A tyrosine on one strand of the sunflower (Helianthus annuus) S-protein homolog offers a binder both an aromatic face and a hydrogen-bonding hydroxyl. The nanobody discussed here is modelled against that residue and the strands and loops around it. Every structure and every change in binding below is a prediction, and none has been measured.

Target: MKILFFLLYYLAITGDASPIPSLIADASSASSQMSDSTEKVCLWTYWSVYIINMIPDPIVVHPQSADDDLGNRRLTFGNHTDWNFCLHAFLKTLYYAHFYWKSKTAFFDVYTYHLGESYCKDGDEFFKQQRCYWIITQDGFYLTKNPNKFLIGATKLHIWS

Starting nanobody: QVQLVESGGGLVQPGGSLRLSCVDSRSISSAYRMNWYRQAPGKERELVAALFSNGKTDYADSVKGRFTISRDNAKNTVYLQMRDLKPEDTAVYYCNLLLRSPWEDDPWGQGTQVTVSS

Numbering is sequential along each chain, with no antibody scheme applied, which makes that tyrosine the target's Tyr96. Each variant is compared with the parent, meaning the best design so far.

With F52I, the predicted association with the target deteriorates sharply. In the parent, Phe52 of CDR2 rests against the target's Ala66, Leu94 and Tyr96, whereas the isoleucine variant cannot be placed reliably. Isoleucine is also hydrophobic, so the missing ingredient is probably the broad, flat ring.

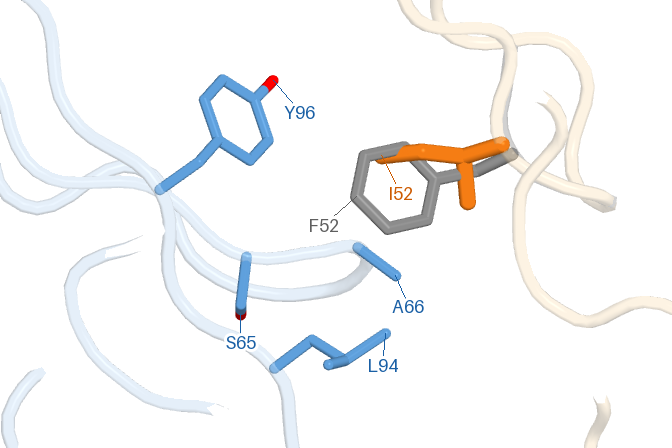
F52I, with the old side chain in gray, the new one in orange, and the target's Ser65, Ala66, Leu94 and Tyr96 in blue. The close-ups each come from a single predicted structure, whose polar contacts are dashed; only those that persist from model to model count as bonds in the text.

If the binder takes on D58Y, its engagement will likely be badly impaired. Asp58 in CDR2 hydrogen-bonds to the target's Gln64, Tyr96 and His98 and lies against both rings. With tyrosine, no convincing binding mode emerges, plausibly because a bulky phenol cannot replace a compact carboxylate in that polar network.

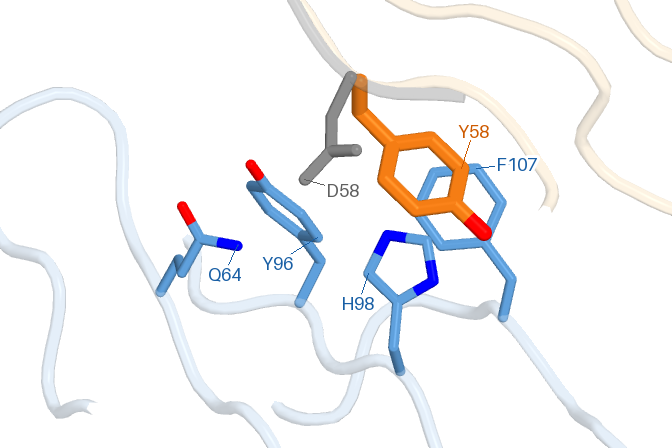
D58Y laid onto the parent's pose, with the target's Gln64, Tyr96, His98 and Phe107.

K56T is worth a look, because it is predicted to weaken binding greatly. Lys56, also in CDR2, lies along the target's Ala66 and donates hydrogen bonds to Gln64 and the Ser65 backbone. The variant has no dependable pose, and threonine is presumably too short to reach those partners.

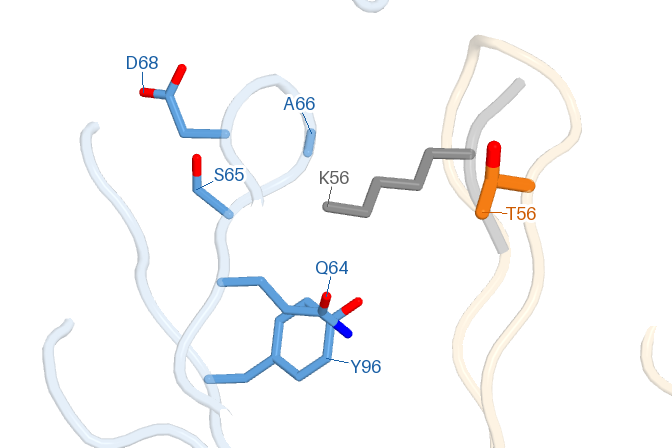
K56T beside the target's Gln64, Ser65, Ala66, Asp68 and Tyr96.

The Y59F variant is expected to bind about as well as the parent. Tyr59 in CDR2 bonds to the target's His98 through its backbone, while phenylalanine only grazes His98 and Phe107. Neither that bond nor the hydroxyl appears essential, but nothing is gained, so tyrosine stays.

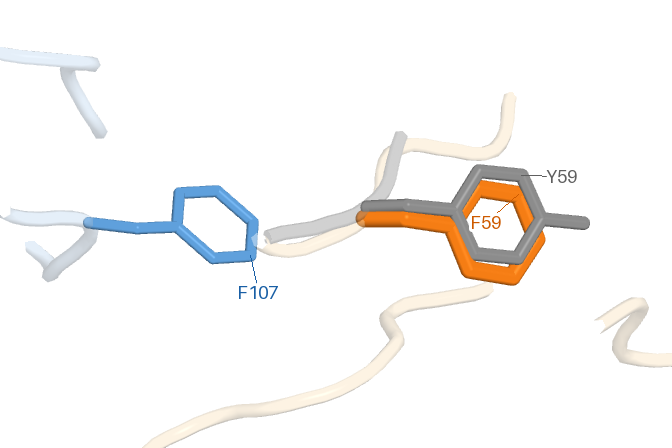
Y59F beside the target's Phe107.

With F52W, the modelled association seems to hold. Tryptophan still covers the target's Ala66 and Tyr96 but gives up Leu94. Elsewhere, the binder's Asp61 gains a hydrogen bond to target His98, and its Asn54 loses one to the Ala66 backbone. Alongside the isoleucine result, this suggests that the position needs an aromatic ring. The parent keeps phenylalanine.

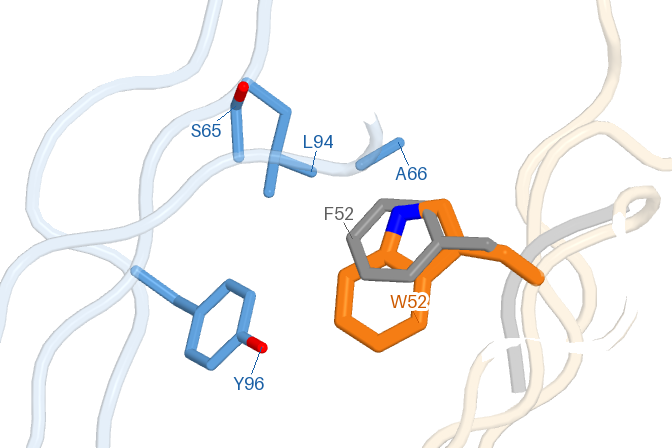
F52W with the target's Ser65, Ala66, Leu94 and Tyr96.

Give the binder S101G, and its engagement is predicted to be greatly enhanced. Ser101 in CDR3 only brushes the target's Lys92, and glycine makes no lasting contact, so the contacts do not explain the gain. Removing serine may let the loop settle differently. This variant becomes the parent.

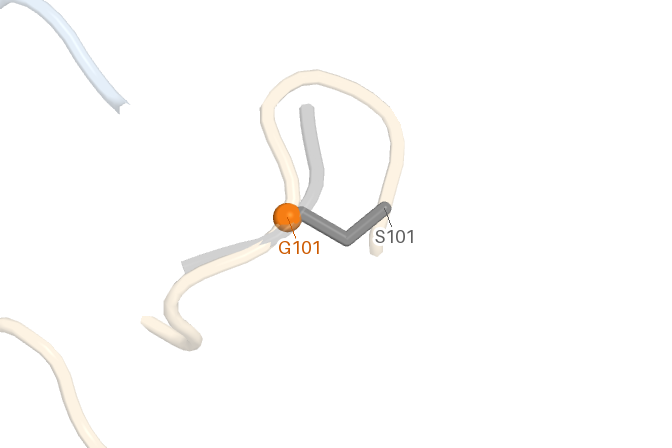
S101G, with no target residue near enough to be drawn.

R33Y deserves a look, because it severely impairs computed binding. Arg33 in CDR1 leans on the target's Leu94 and forms a salt bridge with Asp109. The tyrosine variant finds no trustworthy pose, which is consistent with losing that charge pair.

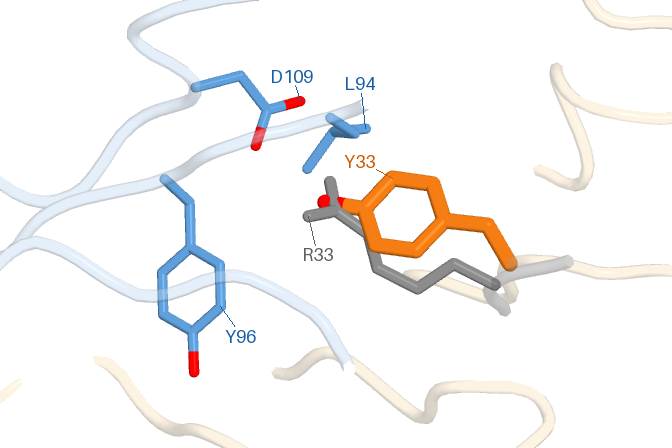
R33Y laid onto the parent's pose, with the target's Leu94, Tyr96 and Asp109.

The R33K variant is predicted to be far less able to bind. The nanobody adopts a different pose, in which Lys33 meets the target's Tyr46 instead of Leu94 and Asp109. Positive charge alone therefore seems insufficient, and arginine's longer reach and planar guanidinium may both matter.

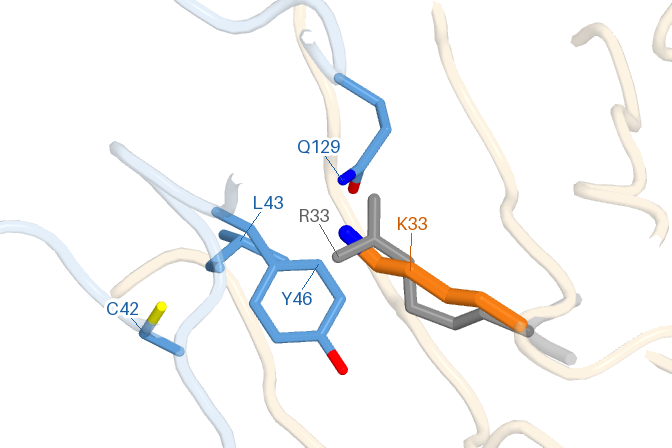
R33K, with the parent laid onto the new pose, near the target's Cys42, Leu43, Tyr46 and Gln129.

With R100G, the predicted association improves substantially. Arg100 in CDR3 makes only glancing contact with the target's Lys92, and glycine just skims Leu91 and Lys92. No strong new contact at this position accounts for the gain. Removing a bulky positive group near a lysine may ease repulsion, or the loop may simply fit better. The new parent carries both R100G and S101G.

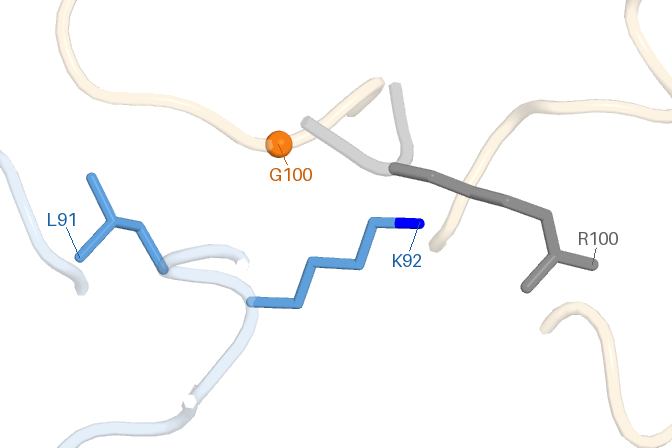
R100G beside the target's Leu91 and Lys92.

If the binder takes on L99W, its modelled engagement is preserved. In the current parent, Leu99 of CDR3 hardly reaches the target's Lys92, and tryptophan does no more. The larger ring apparently finds nothing to cover, and the edit is not kept.

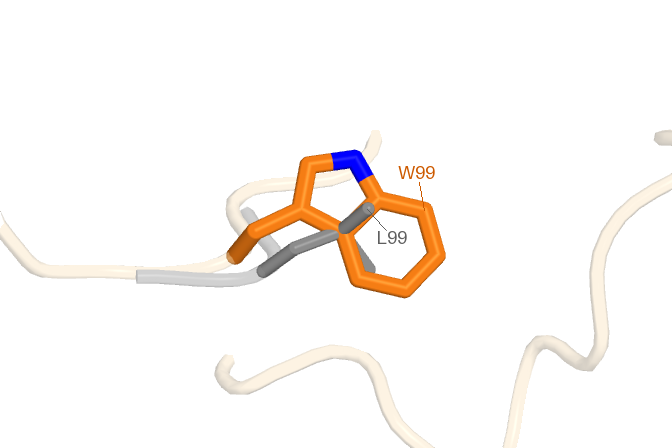
L99W, with no target residue close enough to show.

G101P merits a look, because it leaves predicted binding about where it was. Gly101 now lightly touches the target's Phe90, Leu91, Tyr113 and His114. Proline has no persistent contact itself, although the binder's Trp103 settles against target Leu91 and Tyr113, and its Phe52 against Ser65. Since rigid proline does as well, flexibility alone is unlikely to explain glycine's advantage over serine. Glycine stays.

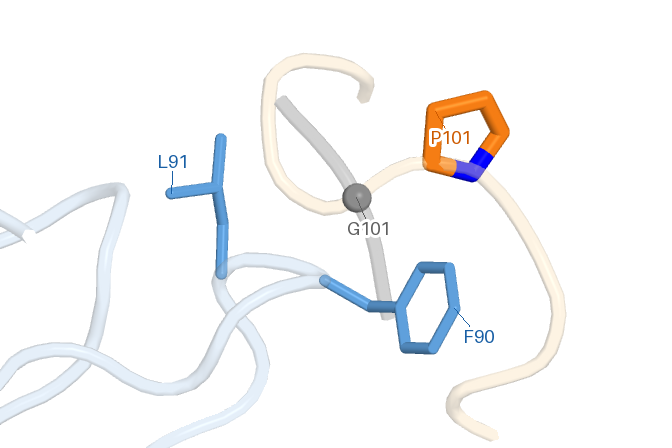
G101P beside the target's Phe90 and Leu91.

The Y32L variant is expected to be just about as able to bind. Tyr32 in CDR1 sits against the target's Lys92 and Leu94 and hydrogen-bonds to the Lys92 backbone. Leucine retains only the packing against Lys92, and the binder's Asp61 loses its bond to target His98. Those lost contacts look dispensable, but the parent is unchanged.

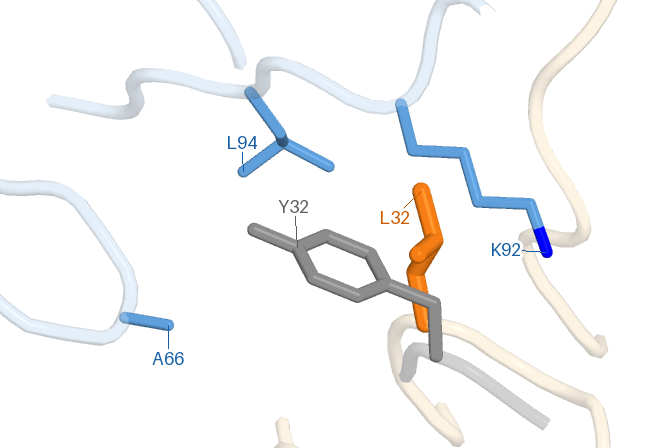
Y32L with the target's Ala66, Lys92 and Leu94.

With D58G, the computed association seems to deteriorate. Glycine gives up the hydrogen bonds to the target's Gln64, Tyr96 and His98, keeping only faint contact with Tyr96 and Phe107. The binder's Asp61 also lets go of His98. New bonds from binder Lys56 to the target's Asp68 backbone, and from the binder's Tyr59 backbone to His98, apparently do not compensate. Since both a large and a tiny replacement fare worse, aspartate's own interactions probably matter.

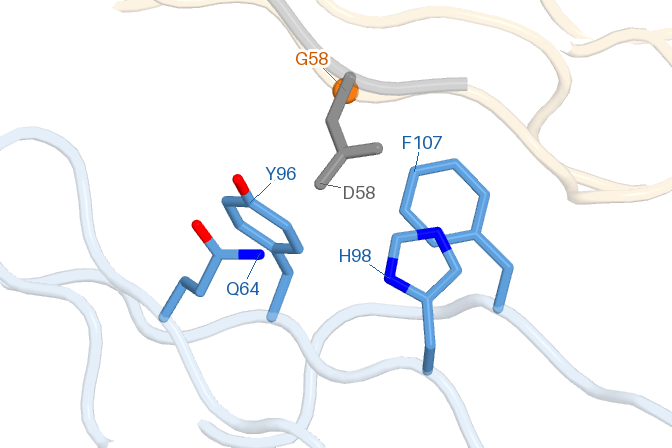
D58G with the target's Gln64, Tyr96, His98 and Phe107.

If the binder takes on Y32I, its engagement is predicted to be preserved. Like leucine, isoleucine stays against the target's Lys92 but loses the backbone bond and the Leu94 contact, and binder Asp61 again parts from target His98. Nonpolar contact with the lysine's aliphatic stem may be enough here. The parent retains tyrosine.

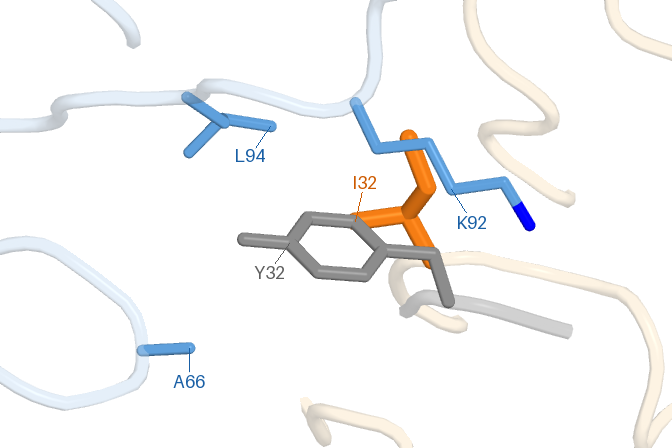
Y32I with the target's Ala66, Lys92 and Leu94.

R33Y is worth a second look on the parent with both glycines, because it again cuts predicted binding severely. Arginine's contacts with the target's Leu94 and Asp109 give way to a complex with no reliable arrangement. The altered CDR3 does not seem to make that salt bridge optional.

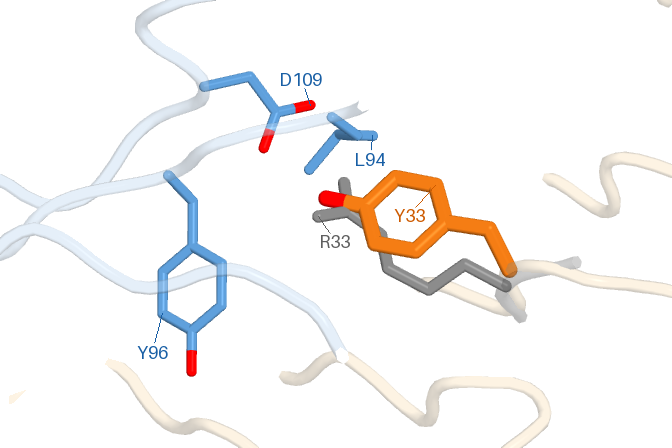
R33Y overlaid on the parent's pose, with the target's Leu94, Tyr96 and Asp109.

The best design overall is the starting nanobody plus R100G and S101G. It is predicted to bind far better than the start, and its interface is modelled with confidence.

Final sequence: QVQLVESGGGLVQPGGSLRLSCVDSRSISSAYRMNWYRQAPGKERELVAALFSNGKTDYADSVKGRFTISRDNAKNTVYLQMRDLKPEDTAVYYCNLLLGGPWEDDPWGQGTQVTVSS

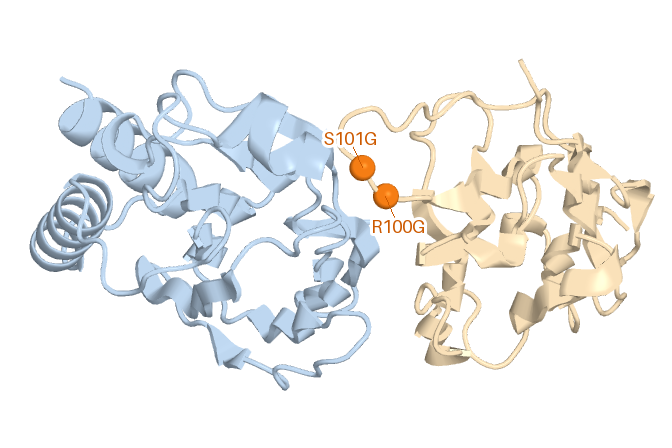
The final complex, with the target in pale blue, the binder in pale orange and the edited positions as orange spheres.

For this target, the predictions favor a binder that keeps Arg33 opposite the target's Asp109 and an aromatic ring at 52 against Ala66 and Tyr96. They also favor the long hydrogen-bond donor Lys56 for the target's Gln64 and Ser65, and the compact acceptor Asp58 for Gln64, Tyr96 and His98. Binder positions 32, 59 and 99 tolerate the hydrophobic replacements tried, without benefit.

In CDR3, the predictions favor glycine at 100 and glycine or proline at 101. In the final model, that loop rests Leu98 on the target's Leu94, and Pro102 on Leu91 and Tyr113. They argue against restoring Arg100 or Ser101, removing the ring at 52, shortening Lys56, replacing Asp58, or exchanging Arg33 even for lysine.